# Fitting a helical minibinder to a sigma factor

How can a small protein grip a surface where greasy side chains lie right beside charged ones? That was the problem posed by this target, a sigma-70 family RNA polymerase sigma factor from Eubacteriales, whose helices mix leucines and methionines with glutamates, lysines and arginines. Covering nonpolar surface is generally favorable, but stripping water from a charge carries a cost.

The target: MNDTAMKGMEAALQSYYRKLDELQVKKRALEAVEKNAEDIRRILLDVNQLIPSKGTVSSYRPVLGGGNGLICDPTAQAYAEFTRSMEKSQRELVILLEKKIRLKMEIMHLESSIEGIGFALNLLDPVERMICEQYYGLKRKSNLQIGLALNMDEKTIRYRRKNINQKLRDYLKVKHLVKSG

The starting binder, 63 residues long: SRLAEYRQSQRTLAQLKRAWARAMSAFKRAVRDGDQAGIARPRAQAFDVFDQMFDLLESIDNI

Here is the predicted structure of the unmutated complex.
Amino acid sequence: MNDTAMKGMEAALQSYYRKLDELQVKKRALEAVEKNAEDIRRILLDVNQLIPSKGTVSSYRPVLGGGNGLICDPTAQAYAEFTRSMEKSQRELVILLEKKIRLKMEIMHLESSIEGIGFALNLLDPVERMICEQYYGLKRKSNLQIGLALNMDEKTIRYRRKNINQKLRDYLKVKHLVKSG
Amino acid sequence: SRLAEYRQSQRTLAQLKRAWARAMSAFKRAVRDGDQAGIARPRAQAFDVFDQMFDLLESIDNI
Repeated sequence: MNDTAMKGMEAALQSYYRKLDELQVKKRALEAVEKNAEDIRRILLDVNQLIPSKGTVSSYRPVLGGGNGLICDPTAQAYAEFTRSMEKSQRELVILLEKKIRLKMEIMHLESSIEGIGFALNLLDPVERMICEQYYGLKRKSNLQIGLALNMDEKTIRYRRKNINQKLRDYLKVKHLVKSG
Repeated sequence: SRLAEYRQSQRTLAQLKRAWARAMSAFKRAVRDGDQAGIARPRAQAFDVFDQMFDLLESIDNI
């Protein structure tokens, strides 16, 4: 495998591990959005049932023709605060539901983009997978550091990486042909 | 297509947001003015439009 081909495969592996981390972050964000949306939905259901029975505003009417402005009922302030709270909650729920849709689409895109490499990595033996995770993962380790952990010299790690990249490249070519056929 | 369906849903959502804002404004005015007879209709409309927005967003979620 020439140097250009190896650099291309190595870039794809680095991108894979970055996307895996991104995917987990987005899944946690989605869980939070779903929880917050459900909480607000419950508030809105409770609030919608309470308003007419709690307010005295419906029994209050300005005196027309008497020259007086509106007479403020002591509960009118509470009713006004309630309507603003309801508006805020409805607006927030719509925002959360739109965010949920965006997160789900982003998660699907990420999952699709890493599917092939993820499957190829599962064909490696445990030692080979550990070399990939340590060398190409977010906390990049040197060949020397990996060799020390595995009781192998640095040269052996470089050789194993070259073979691993060739295996992954060969597998991805086969999967591409099967998937397109 | 999925993209065309999504774009149409976004246009419908924008229309519903405007209708919701109008109904909410009318509701808040009726409450502020103490208009007992005028509260029920804009309140019902605001919740109805909101329910339509909610249903639309749930349907988009399935695209």

Every structure and effect here came from a predictive model, and real binding may differ. Each round made several swaps in the binder's parent sequence, the best design up to that point, and was judged against it.

## Round 1: W20F/F27E/K28R

W20F/F27E/K28R was predicted to destabilize the complex severely. Phenylalanine at 20 lacked tryptophan's ring nitrogen, and lost the hydrogen bond to target Gln90 along with packing on Arg91. Glutamate at 27 only grazed target Thr83, where phenylalanine had covered both Thr83 and Met86. Arg28 preserved the salt bridge to target Glu87, so the aromatic changes seemed the likelier culprits.

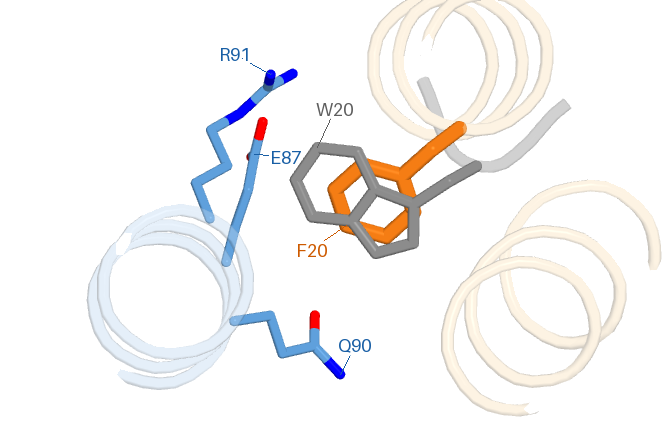
W20F beside target Glu87, Gln90 and Arg91, with the old side chain gray, the new one orange and target residues blue. These views use one predicted model apiece and draw its polar contacts as dashes; the text counts only contacts that most of the models share.

## Round 2: F27Y/F54L

The pair F27Y/F54L was predicted to stabilize the complex, and it became the parent sequence. Tyrosine at 27 kept the packing on target Thr83 and Met86. The smaller leucine at 54 left target Arg41 and Leu97 for Leu93, a nonpolar partner. These modest changes did not clearly explain the gain.

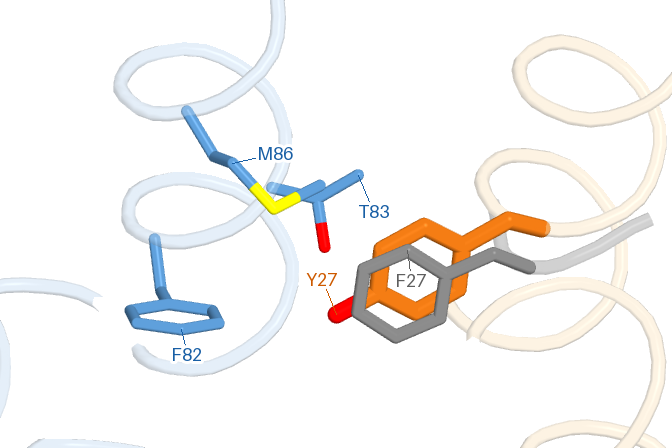
F27Y with target Phe82, Thr83 and Met86.

## Round 3: K17E/L57M/D61Y

With K17E/L57M/D61Y, the predicted complex was far less stable. Reversing the charge at 17 broke the salt bridge to target Glu98, and tyrosine at 61 gave up the aspartate's bridges to target Lys100 and Lys104. Methionine at 57 reached further, to target Glu98 and Ile101, but apparently could not compensate.

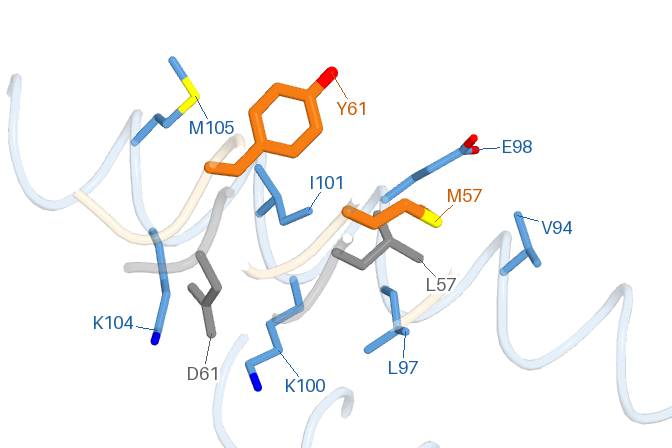
L57M and D61Y with target Val94, Leu97, Glu98, Lys100, Ile101, Lys104 and Met105.

## Round 4: K28Q/R43I/L57Y

K28Q/R43I/L57Y was expected to destabilize the complex greatly. Neutral glutamine at 28 reduced the salt bridge with target Glu87 to a hydrogen bond. Tyrosine at 57 left target Val94 and hydrogen-bonded to Glu98, while isoleucine at 43 packed against target Ile51 and Met86, improving on arginine's glancing contacts. New contacts, then, were no guarantee of a better design.

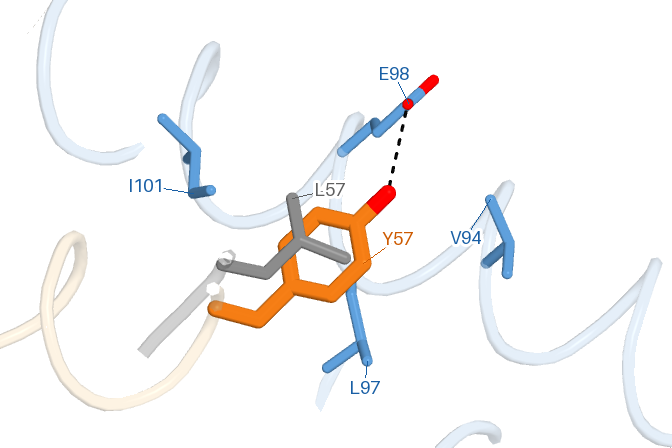
L57Y with target Val94, Leu97, Glu98 and Ile101.

## Round 5: Y27F/K28Y/L57P

For Y27F/K28Y/L57P, the model predicted a large destabilization. The binder shifted, taking residue 27 from target Thr83 and Met86 to Tyr79, and Tyr28 offered target Glu87 a hydrogen bond instead of a charge. Proline at 57 kept target Leu97 but lost Val94. Having no backbone NH, it may also have strained the binder's second helix.

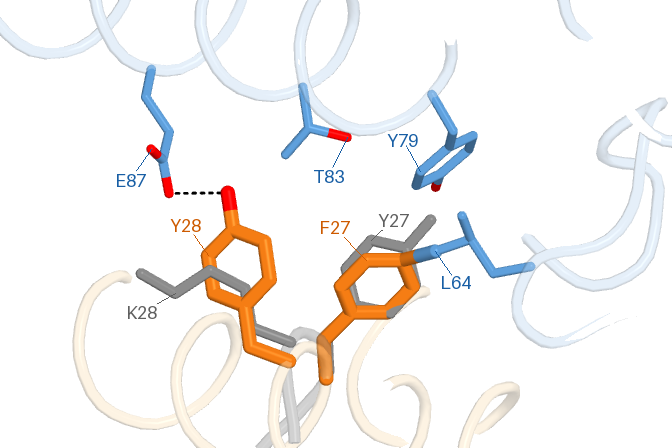
K28Y and Y27F with target Leu64, Tyr79, Thr83 and Glu87, the old binder laid onto the new pose.

## Round 6: M24K/L54V

M24K/L54V was predicted to destabilize the complex. Where methionine had simply packed on target Glu87, lysine at 24 added a salt bridge, but it also approached the like-charged Arg91. Valine at 54 traded target Leu93 for Leu97. The binder moved and its Trp20 lost the hydrogen bond to target Gln90, so the new bridge perhaps came at too high a price.

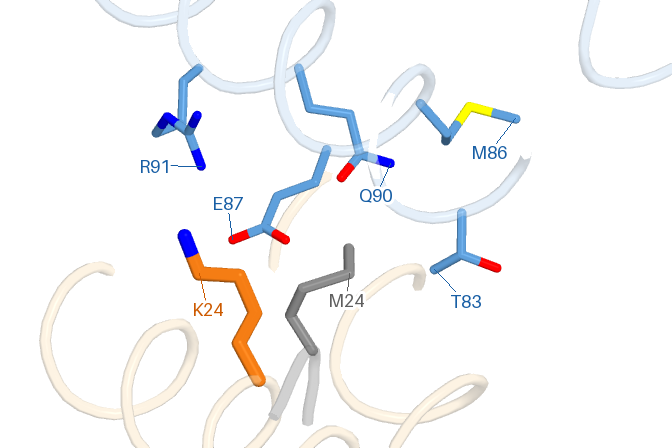
M24K with target Thr83, Met86, Glu87, Gln90 and Arg91.

## Round 7: Q10R/F50L/L54F

Together, Q10R/F50L/L54F were predicted to stabilize the complex, giving a new parent sequence. The binder settled into a different position. The restored Phe54 lay against target Ala37, Ile40, Arg41, Leu44 and Leu93, where leucine had reached only Leu93. Leucine at 50 kept target Leu44 and Gln90, exchanging Leu93 and Val94 for Met86, and Arg10 found target Ile101. Plausibly, shrinking residue 50 made room for the ring one helical turn away.

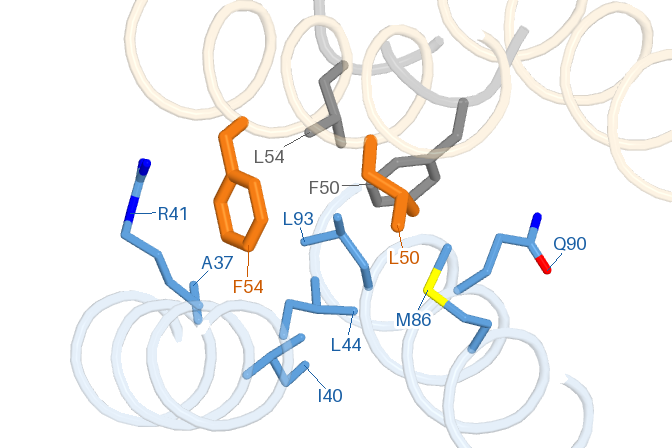
F50L and L54F with target Ala37, Ile40, Arg41, Leu44, Met86, Gln90 and Leu93.

## Round 8: R10Q/Y27F

The reversions R10Q/Y27F left predicted stability about the same, and the parent sequence stayed. Glutamine at 10 packed on target Ile101 as arginine had. Phenylalanine at 27 kept target Phe82 and added Ile51. Neither the charge nor the hydroxyl seemed essential, which pointed to positions 50 and 54 as the source of the preceding gain.

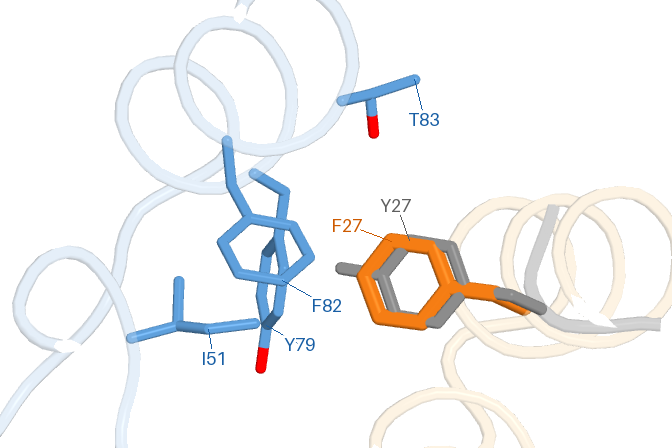
Y27F with target Ile51, Tyr79, Phe82 and Thr83.

## Round 9: Q36Y/F54E

A large predicted destabilization followed Q36Y/F54E. Tyrosine at 36 replaced a hydrogen bond to target Tyr79 with packing on Thr75 and Tyr79. Glutamate at 54 formed a salt bridge with target Arg41 and touched Leu97, but abandoned Ala37, Ile40, Leu44 and Leu93. A carboxylate was presumably a poor substitute for a ring on so greasy a patch.

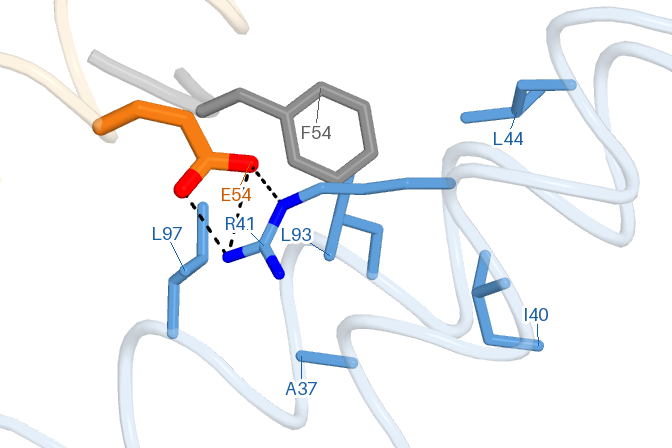
F54E with target Ala37, Ile40, Arg41, Leu44, Leu93 and Leu97.

## Round 10: Y6D/F54E

Y6D/F54E was predicted to leave the complex much less stable. Glu54 again paired with target Arg41 at the expense of the nonpolar patch. Aspartate at 6 hydrogen-bonded to target His109 but lost tyrosine's packing on Lys104 and Met108, and the binder shifted. Seeing F54E in both designs strengthened the suspicion against it.

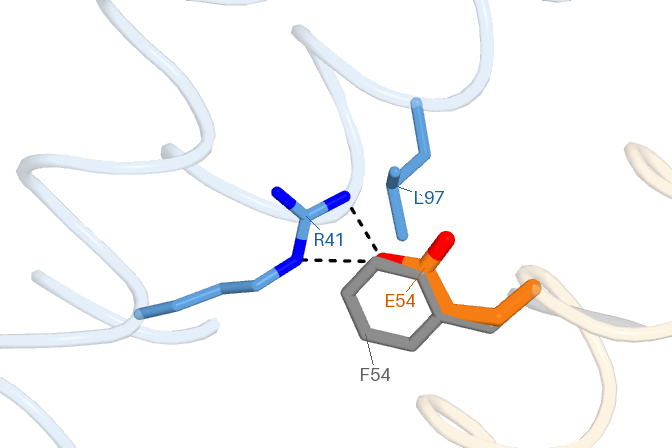
F54E with target Arg41 and Leu97, the old binder laid onto the new pose.

## Round 11: R43L/M53D

R43L/M53D made little difference to predicted stability and was not kept. Leucine at 43 surrendered arginine's hydrogen bonds to target Asn48, but retained Phe82 and gained Met86, perhaps an even trade. Aspartate at 53 lost target Val94 while staying against Leu93 and Leu97. The contacts did not explain why a charge was tolerated there.

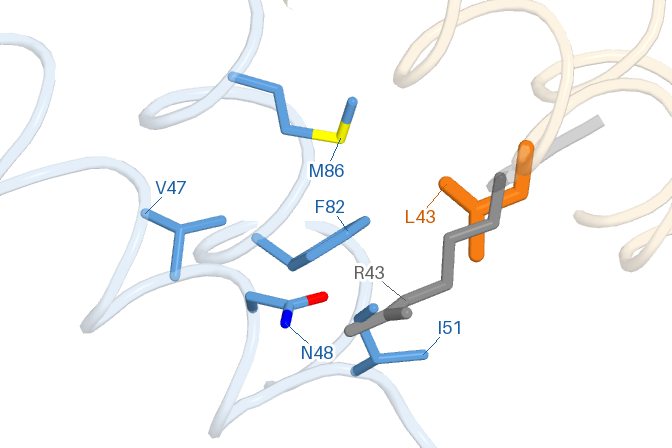
R43L with target Val47, Asn48, Ile51, Phe82 and Met86.

## Round 12: Q36V/R43K/F47W

Predicted stability held roughly level with Q36V/R43K/F47W, so the parent sequence remained. Val36 lost the hydrogen bond to target Tyr79, and Lys43 lost those to Asn48, suggesting that these bonds were dispensable. Tryptophan at 47 preserved phenylalanine's packing on target Leu44, Asn48 and Met86, though not Phe82.

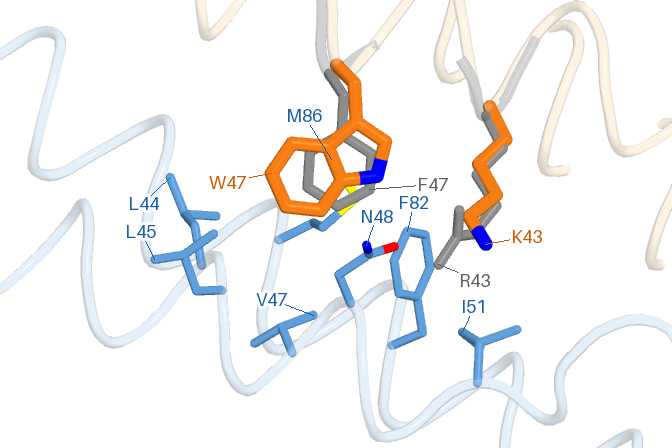
F47W and R43K with target Leu44, Leu45, Val47, Asn48, Ile51, Phe82 and Met86.

## Round 13: L13N/E58A

L13N/E58A was predicted neither to stabilize nor to destabilize the complex appreciably, and was set aside. Asparagine at 13 touched target Leu97 as leucine had. Glu58 had no steady partner to lose, and alanine merely brushed target Lys100. The bridge from binder Lys17 to target Glu98 also disappeared, so it was evidently not indispensable.

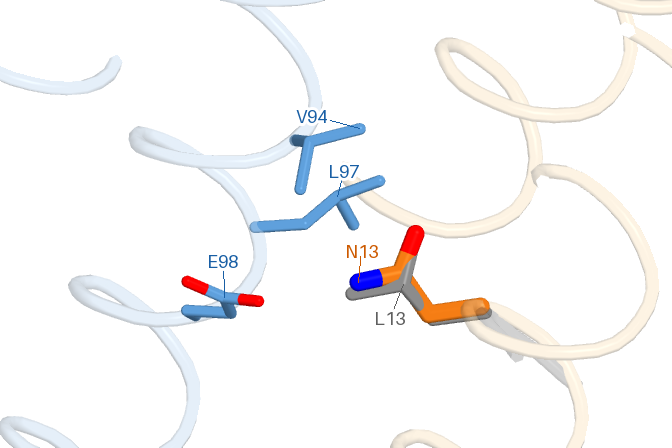
L13N with target Val94, Leu97 and Glu98.

## Round 14: R2E/K17H/L57R

The combination R2E/K17H/L57R was predicted to destabilize the complex sharply. Arginine at 57 kept leucine's contacts and bridged to target Glu34 and Glu38, yet sat near the positive Arg41 and Lys100, which may have offset the attraction. Histidine at 17 left target Val94 and Glu98 for a hydrogen bond to Gln90. Glu2 kept target Met108 and added Met105, while binder Leu3 and Tyr6 lost Met108.

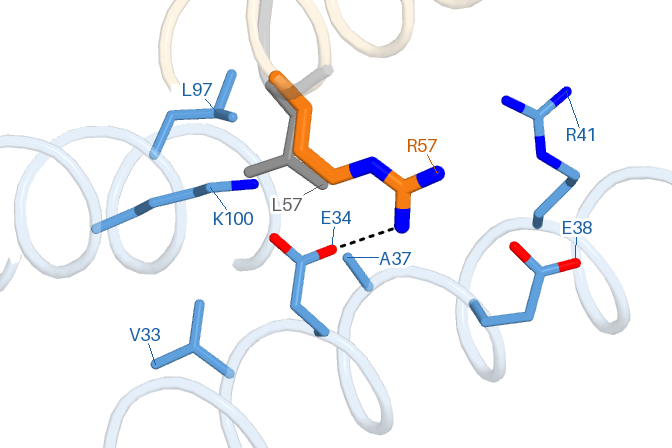
L57R with target Val33, Glu34, Ala37, Glu38, Arg41, Leu97 and Lys100.

## Round 15: L3D/K28L/F54H

L3D/K28L/F54H gave a less stable predicted complex. Histidine at 54, smaller and more polar than phenylalanine, retained only target Arg41, suggesting that aromaticity alone was insufficient. Leucine at 28 touched target Glu87 but could not form lysine's salt bridge. Aspartate at 3 stayed on target Met108 and added a hydrogen bond to His109.

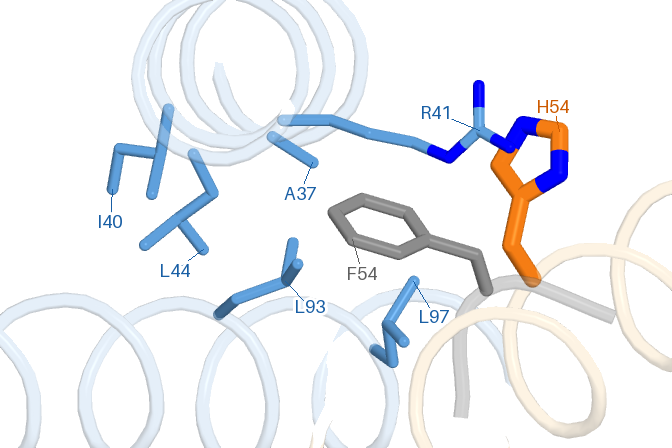
F54H with target Ala37, Ile40, Arg41, Leu44, Leu93 and Leu97.

## Round 16: L13Y/W20S

The model expected L13Y/W20S to destabilize the complex. Tyrosine at 13 extended beyond target Leu97 to Val94 and hydrogen-bonded to Glu98, which lost its bridge with binder Lys17. Serine at 20 still hydrogen-bonded to target Gln90, but no longer covered Met86 and Glu87. Tryptophan's broad ring therefore probably mattered beyond its hydrogen bond.

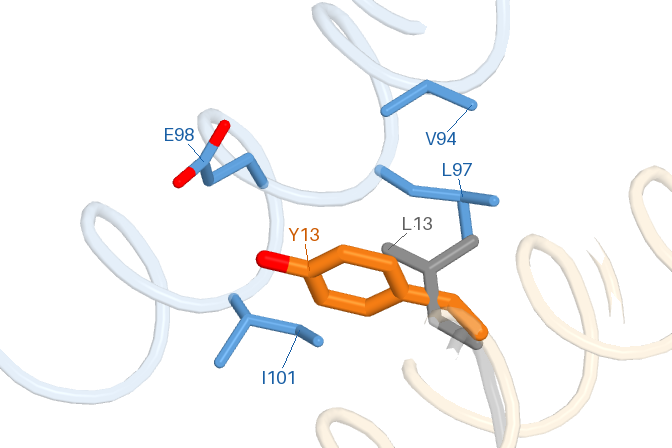
L13Y with target Val94, Leu97, Glu98 and Ile101.

## Round 17: Y6F/L56I

Y6F/L56I, both conservative swaps, were predicted to destabilize the complex greatly. Phenylalanine at 6 matched tyrosine's packing on target Lys104, Met105 and Met108. Isoleucine at 56 lost leucine's contact with target Leu97, as did binder Leu13. Branching close to the backbone may have suited the helix poorly, but the contacts hardly explained so large an effect.

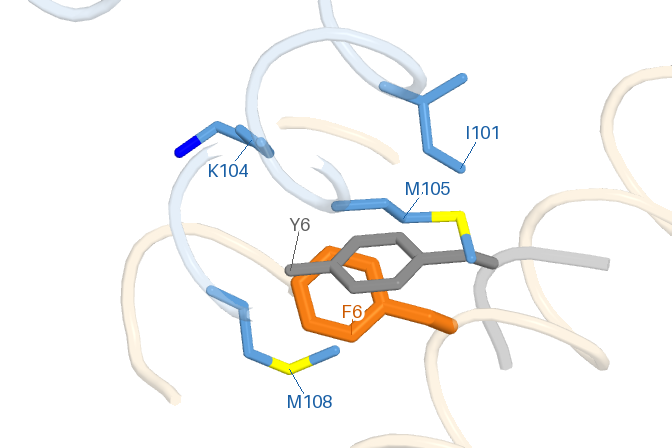
Y6F with target Ile101, Lys104, Met105 and Met108.

## The design carrying Q10R/F27Y/F50L

The best design came from round 7. Position 54 had returned to phenylalanine, leaving Q10R/F27Y/F50L as the net change. Its complex was predicted to be far more stable than the starting one, with a confidently modelled interface.

The final sequence: SRLAEYRQSRRTLAQLKRAWARAMSAYKRAVRDGDQAGIARPRAQAFDVLDQMFDLLESIDNI

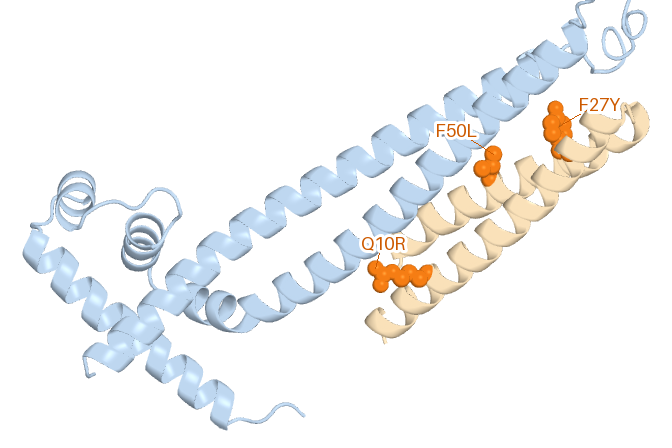
The whole final complex, with the target pale blue, the binder pale orange and side chains that differ from the start as orange spheres.

## What this target wanted from a binder

The predictions favored nonpolar packing along the binder's second helix: Phe54 on the target patch around Ile40, Leu44 and Leu93, a compact Leu50 beside it, a large aromatic at 47 against target Leu44 and Met86, and leucines at 56 and 57 on target Leu97. On the first helix, they favored Tyr6 against target Met105 and Met108, Trp20 over Met86 and Gln90, and either aromatic tried at 27 beside Phe82.

Among charges, they favored binder Lys28 facing target Glu87 and, less certainly, Lys17 facing Glu98 and Asp61 facing Lys100. Binder positions 10, 13, 36, 43, 53 and 58 each accepted some change.

The predictions argued against polar residues at 54, against replacing Trp20 or Leu57, and against salt bridges that sacrificed packing or brought like charges together. Since swaps always came in groups, each of these preferences remained an inference.